# Fitting a minibinder to a tryptophan-rich loop

A tryptophan sits in a loop near the end of our target, a DUF3601 domain-containing protein from Enterobacteriaceae. Two more tryptophans follow closely, and nearby strands offer a tyrosine and several lysines. Facing them is a 77-residue helical minibinder. All structures and outcomes here are computed predictions, so real binding may differ.

Target sequence: MDTRQLKQAYAHLVAGKYYKVAKTFVDYDGATRFEGEVWKFVGSSFLAYESGLSLFFKIKGKVVQVRLQAIPEEQSHITEHLDQYFVEHNPWWQFW

Starting binder: MPSREEAMAILESRYANDPAFRRDVVNQARAANGQPPLKEGEEEGGVTEADVRAHLEEMIDDYLEDMEEAQRRQQQQ

Modelled complex:
Amino acid sequence: MDTRQLKQAYAHLVAGKYYKVAKTFVDYDGATRFEGEVWKFVGSSFLAYESGLSLFFKIKGKVVQVRLQAIPEEQSHITEHLDQYFVEHNPWWQFW
Amino acid sequence: MPSREEAMAILESRYANDPAFRRDVVNQARAANGQPPLKEGEEEGGVTEADVRAHLEEMIDDYLEDMEEAQRRQQQQ
């Protein structure tokens, strides 16, 4: 996937930085994303017609699309509180 | 820069000697198996040594990719 056309920053998320999942959640596609996982943020896209926020992270060596629909019935509790779900994480090599 | 073998030695040493790091690695390996994080008081479980090693390899892959990317940026000066 060509990630160069994604937004490089969204809320507190900055492309290239690592984030720890601070609360387990279920994304739009029904996948459970567990607290404690550490992912590299790649970028985001937003589809206004669907209120569809896509957050792209590198997980297990692959760029993965995490979809969140920003409406009350779906994932607005996540999209409105992203800083509670993704907390900046210092990688183990940070000061080598 | 450390080689893959040197990086693995560093991570294995930290895994053996740093309980907080070890717990983080176990939880990340558990998540890869679809398991929730360890409960309070639990030190390990639900993952094999192979699962843990696979996750340490992934951490090294991340390190090497980040270093390669940084080198590419310097070459664009």

That tryptophan is the target's W92, and its companions are W93 and W96. The binder's first and third helices gather around them, while the second helix and the following loop lie against target residues F34, E35 and E37. Each variant is built on the incumbent, the best design so far, and compared with it. Substitutions always refer to the binder.

## 1. D66→I and E69→D

The pair under evaluation is D66→I and E69→D, and the result is a far looser predicted binder than the start. On helix 3, D66 hydrogen-bonds to target Y18, and both original acids form salt bridges with target K40. Isoleucine can make neither interaction, and aspartate has less reach than glutamate. The variant cannot be placed reliably on the target, and either change could be responsible.

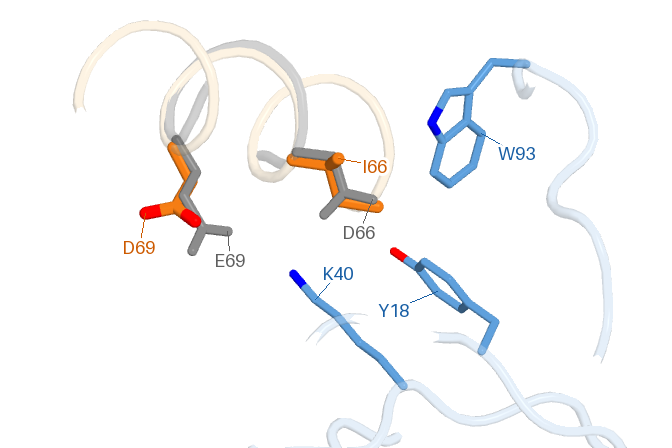
D66→I and E69→D overlaid on the earlier pose, with old side chains gray, new ones orange, and target Y18, K40 and W93 blue. Dashes in these pictures mark polar contacts in a single prediction; the text goes by what most predictions agree on, which may be fewer bonds.

## 2. M59→L

Judged against the incumbent, M59→L confers essentially no change in predicted binding. Like methionine, leucine rests against target W92 from helix 3 and keeps the backbone hydrogen bond to it. With nothing gained, M59 stays.

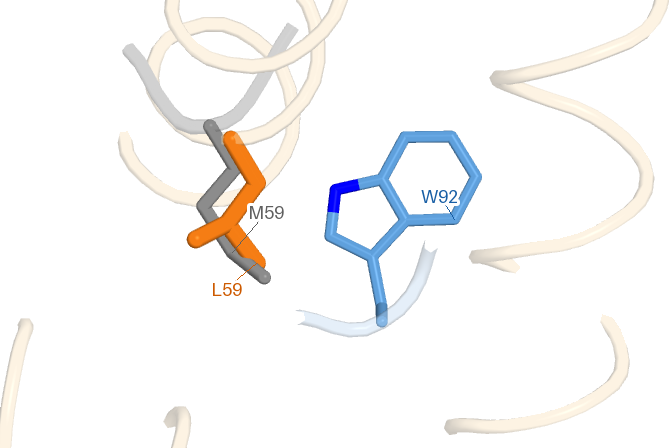
M59→L beside target W92.

## 3. Q28→D

Once Q28→D is in place, the binder is predicted to bind far more loosely. Q28, on helix 2, skims target G36, E37 and V38, whereas the variant finds no convincing pose. A plausible cause is the new negative charge near the target's acidic E37.

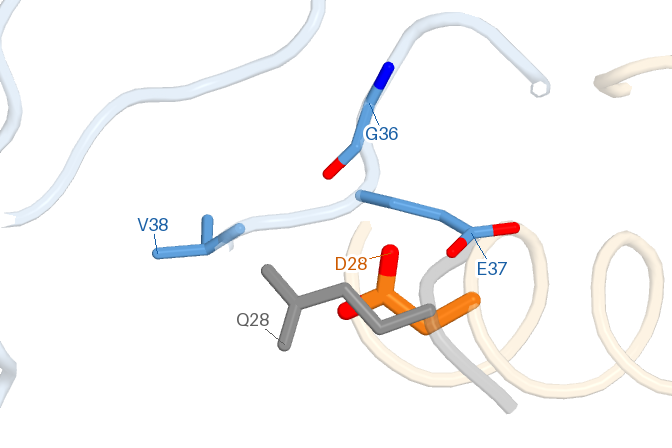
Q28→D with target G36, E37 and V38.

## 4. P36→E and D62→F

Here the test is P36→E with D62→F, and the modelled binder is about as tight as the incumbent. Loop position 36 gives up its contact with target F34, while position 62 on helix 3 keeps target W93 and adds Y18 and K58. The loss and gain may cancel, and neither substitution is kept.

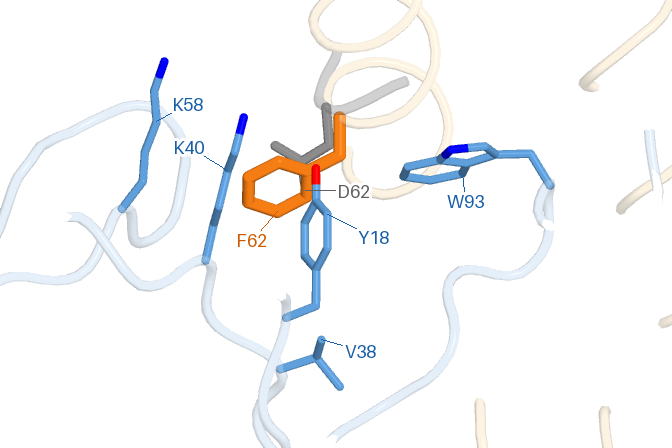
D62→F among target Y18, V38, K40, K58 and W93.

## 5. A31→W and A32→Q

Compared with the incumbent, A31→W with A32→Q confers sharply diminished predicted binding. On helix 2, A31 nestles against target F34 and E37, and A32 grazes target K60. No dependable pose emerges with the larger residues. Tryptophan may overfill the space, though it is not tested alone.

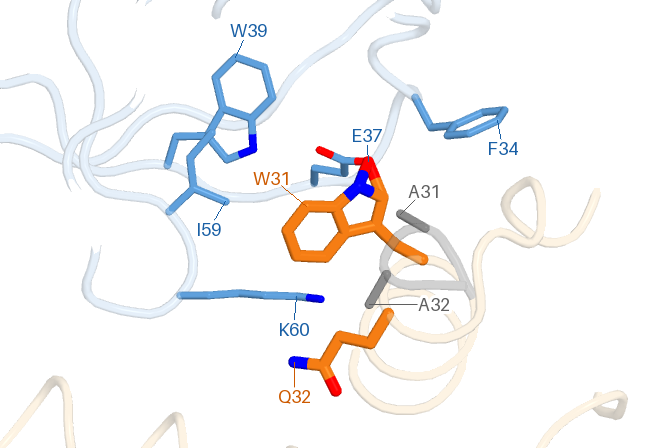
A31→W and A32→Q near target F34, E37 and K60.

## 6. L11→Y and Q28→V

With L11→Y and Q28→V installed, the binder is expected to hold far more loosely. L11, on helix 1, leans on target W92, where tyrosine may be too bulky. Valine removes the polar amide of Q28 and is less comfortable in a helix. The variant's placement is too uncertain to separate these explanations.

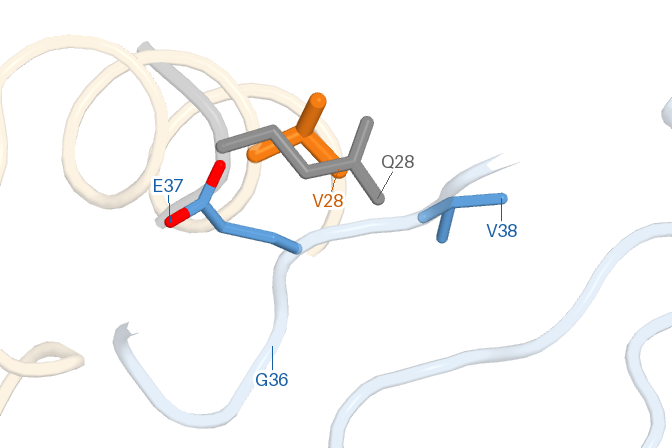
Q28→V overlaid on the earlier pose, beside target G36, E37 and V38.

## 7. Q35→M and D66→L

Next come Q35→M and D66→L, which yield a looser predicted binder than the incumbent. Loop position 35 loses only a faint touch on target F34. Leucine at 66 still meets target W93, but loses the hydrogen bond to Y18 and the salt bridge to K40, which seems the likelier cost.

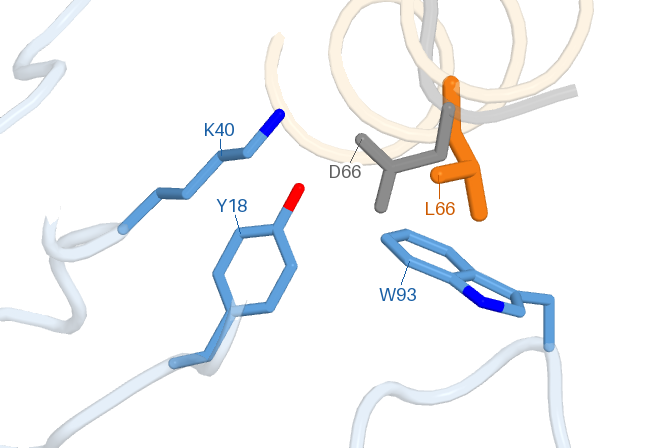
D66→L facing target Y18, K40 and W93.

## 8. E43→P and E65→D

Set against the incumbent, E43→P with E65→D confers greatly improved predicted binding. The shorter acid on helix 3 keeps its salt bridge to target K58 but no longer lies along that lysine. Elsewhere, binder Q28 gains a hydrogen bond to the backbone of target G36.

Position 43 has no lasting target contact before or after, so any benefit from proline may come from stiffening its loop. The credit cannot be divided, and both substitutions enter the new incumbent.

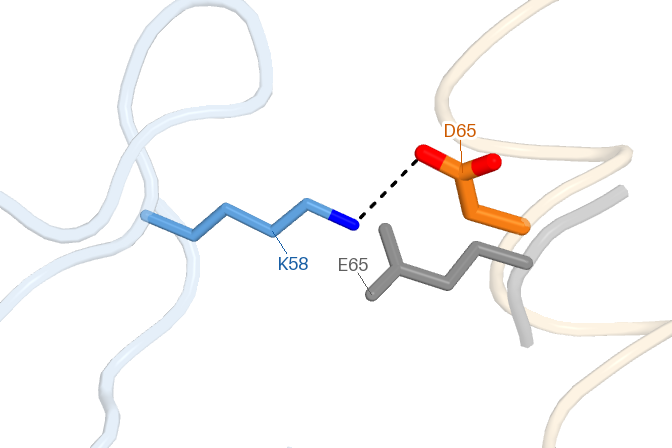
E65→D beside target K58.

## 9. P37→Y and E69→D

After P37→Y and E69→D, the binder is predicted to grip far more loosely. P37 lightly brushes target F34 and E35, and E69 pairs with target K40, but the variant has no trustworthy pose. Losing proline may slacken the loop. E69→D is also suspect, having now appeared in two large losses, though never alone.

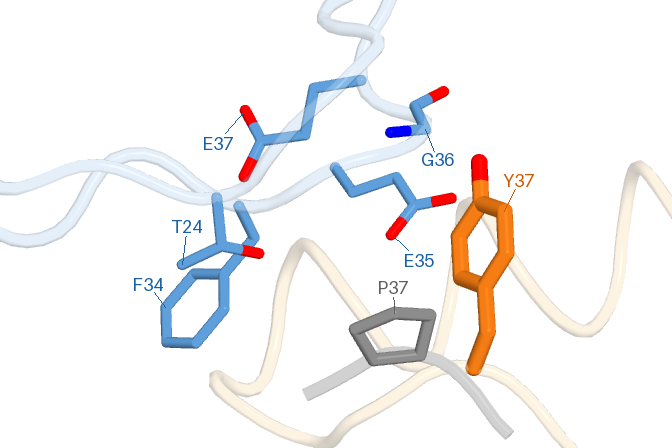
P37→Y near target F34, E35, G36 and E37.

## 10. A31→H and I60→F

The substitutions on trial are A31→H and I60→F, and the computed result is a far looser binder. A31 sits against target F34 and E37, while I60 on helix 3 only just reaches target W92. Both replacements add bulk, so crowding could explain why no clear binding arrangement emerges.

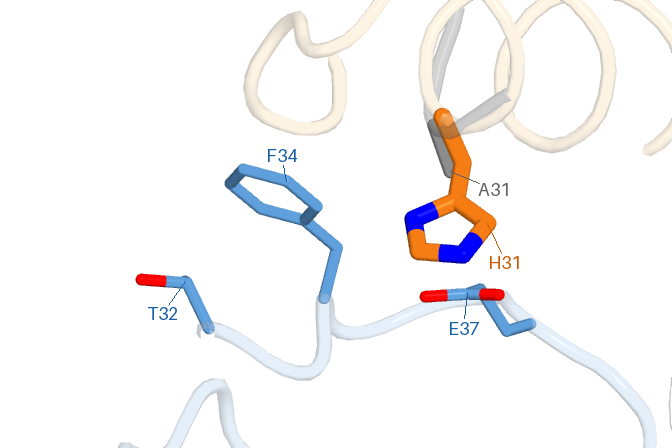
A31→H overlaid on the earlier pose, with target T32, F34 and E37.

## 11. A7→L and I10→V

Relative to the incumbent, A7→L with I10→V confers improved predicted binding. On helix 1, alanine scarcely reaches target W92, whereas leucine contacts both W92 and W96. The smaller valine at 10 retains target W96. Better hydrophobic cover for the tryptophan rings is a reasonable explanation, and both substitutions carry forward.

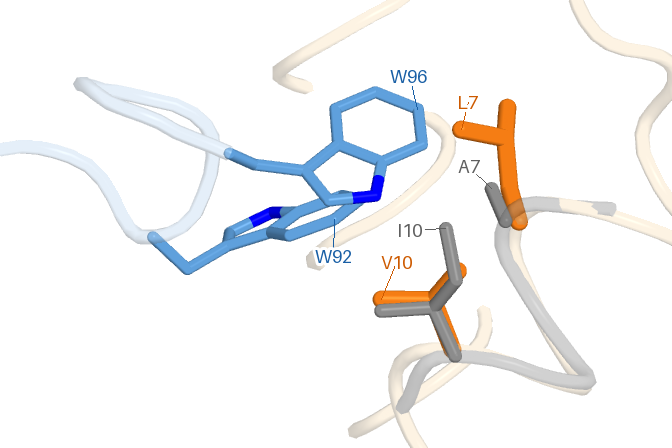
A7→L and I10→V with target W92 and W96.

## 12. V10→I and R14→K

Once V10→I and R14→K are made, the binder is expected to bind much as before. Position 10 meets target W96 either way, and lysine loses arginine's slight contact with target W92. Other contacts shift, including the loss of binder D24's salt bridge to target K20. This hints that L7 mattered more than V10 in the previous variant. The incumbent stands.

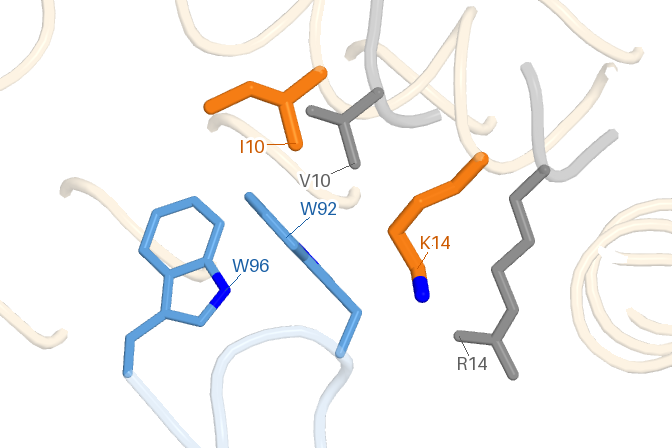
V10→I and R14→K with target W92 and W96.

## 13. L11→V

Now L11→V is evaluated alone, giving a predicted binder about as tight as the incumbent. Valine still touches target W92, and binder R14 and F21 pick up contacts there, while binder A31 and P36 let go of target F34. A smaller hydrophobic residue seems acceptable, but L11 stays.

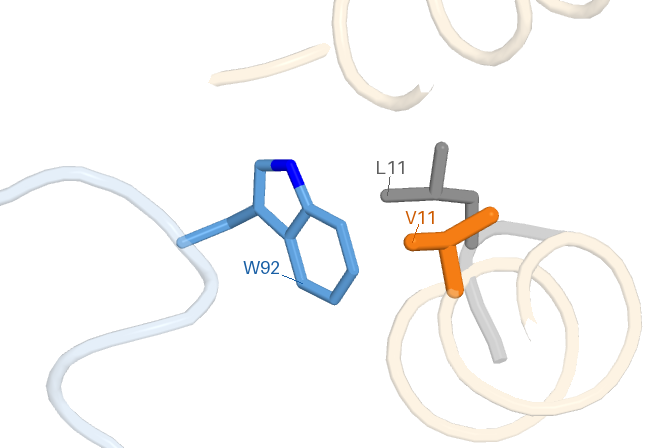
L11→V beside target W92.

## 14. Y63→F

Weighed against the incumbent, Y63→F makes little difference to modelled binding. Without its hydroxyl, this helix 3 ring still lies against target W92 and W93, although it loses W96. The ring appears to be the useful part, and Y63 is retained.

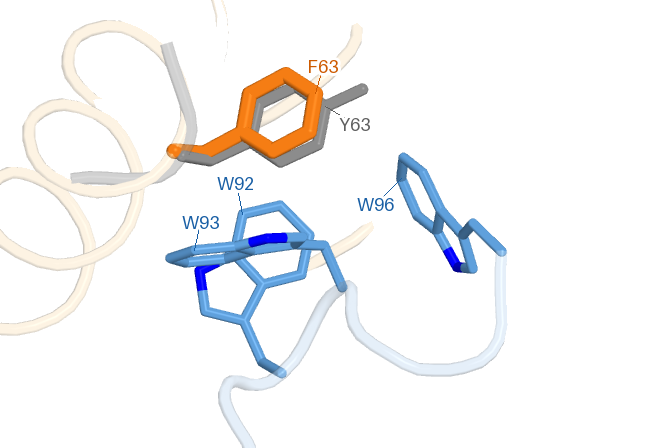
Y63→F among target W92, W93 and W96.

## 15. H55→I

With H55→I introduced, the binder is predicted to bind more tightly. Neither residue makes steady target contact from this helix 3 position, so direct contacts do not explain the gain. Isoleucine may instead adjust the binder's own packing.

Elsewhere, binder R14 gains a hydrogen bond to the backbone of target W92, and binder Q28 trades its bond to target G36 for contact with V38. Both shifts also accompanied L11→V without benefit. This variant becomes the incumbent.

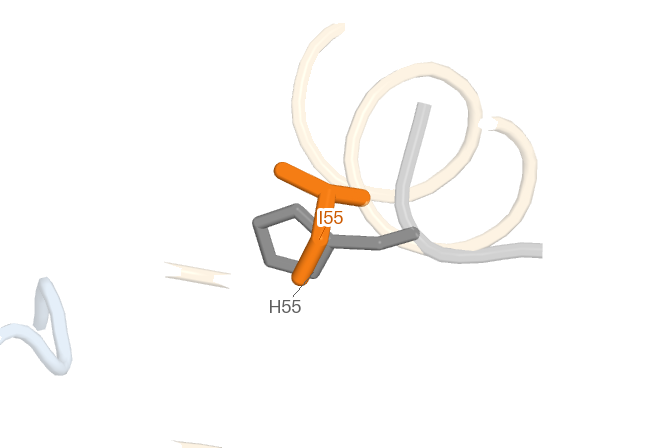
H55→I, with no target residue close enough to be drawn.

## 16. M59→V

The change being assessed is M59→V, and it produces a far looser predicted binder. Valine still touches target W92, but the backbone hydrogen bond disappears, as does binder Y63's contact with that tryptophan. New contacts elsewhere do not compensate. Since leucine was tolerated earlier, the trouble is probably valine's shorter reach or its branching next to the backbone.

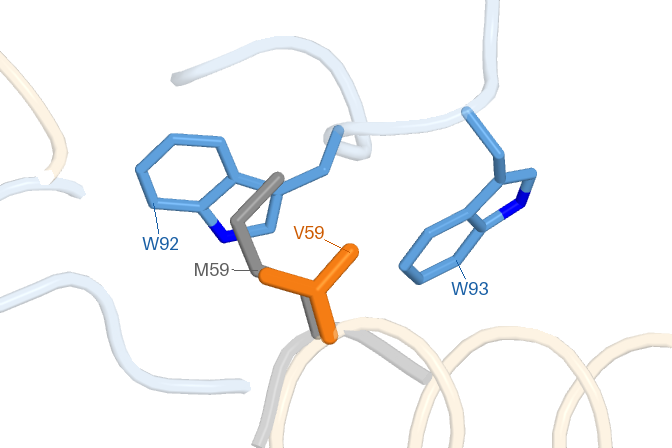
M59→V with target W92 and W93.

## 17. Y63→V and D66→I

Judged against the incumbent, Y63→V with D66→I confers much weaker predicted binding. The pair removes both the ring that meets target W92 and W93 and the carboxylate that engages target Y18 and K40. No reliable pose remains, and both losses may contribute.

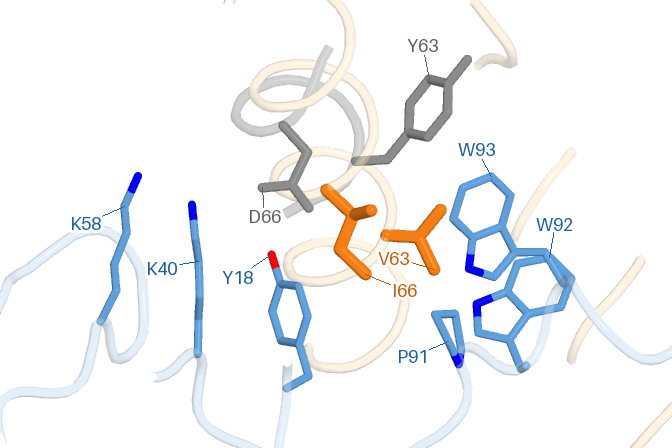
Y63→V and D66→I near target Y18, K40, W92 and W93.

## 18. D24→Y and A31→Q

Once it carries D24→Y and A31→Q, the binder is expected to bind far more loosely. On helix 2, position 24 exchanges its salt bridge with target K20 for packing and a hydrogen bond with target H89. Glutamine at 31 only grazes the surface, where alanine fitted against target G36 and E37. The salt bridge vanished harmlessly in variants 12 and 14, so added bulk at either position is the stronger suspect.

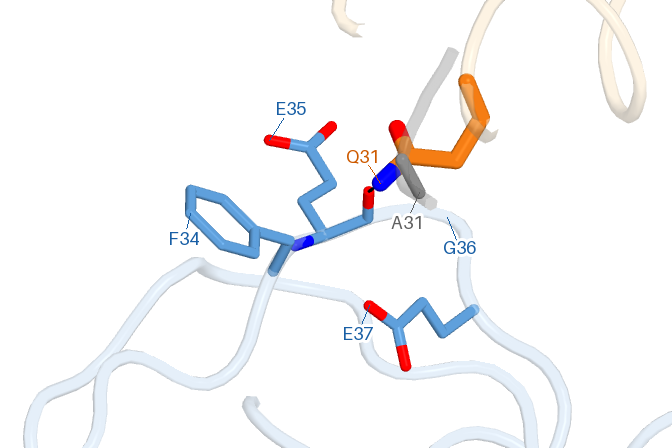
A31→Q near target F34, E35, G36 and E37.

## The resulting design and what the target wants

The best design overall is variant 15, which carries A7→L, I10→V, E43→P, H55→I and E65→D. It is predicted to bind far better than the start, with a confidently modelled interface.

Final binder: MPSREELMAVLESRYANDPAFRRDVVNQARAANGQPPLKEGEPEGGVTEADVRAILEEMIDDYLDDMEEAQRRQQQQ

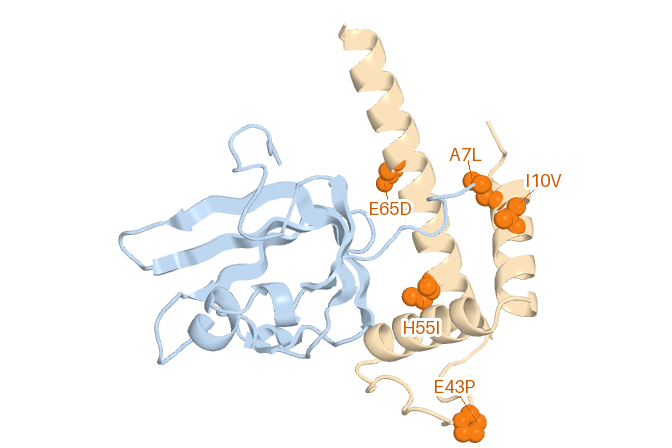
The final complex, with the target pale blue, the binder pale orange and side chains that differ from the start as orange spheres.

The predictions favor hydrophobic cover for target W92, W93 and W96. That means aliphatic side chains at binder positions 7, 10 and 11, an aromatic ring at 63, and methionine or leucine rather than valine at 59.

Along the strands, they favor short acids: binder D66 for target Y18 and K40, and binder D65 for target K58. Near target G36, E37 and V38, they favor a neutral glutamine at binder position 28 and a small alanine at 31. Away from the interface, isoleucine at 55 helps, and proline at 43 may.

The clearest things to avoid are aspartate at 28 and valine at 59, each tested alone. Every variant that enlarges position 31 or makes position 66 hydrophobic is also predicted to bind worse, although each carries a second substitution.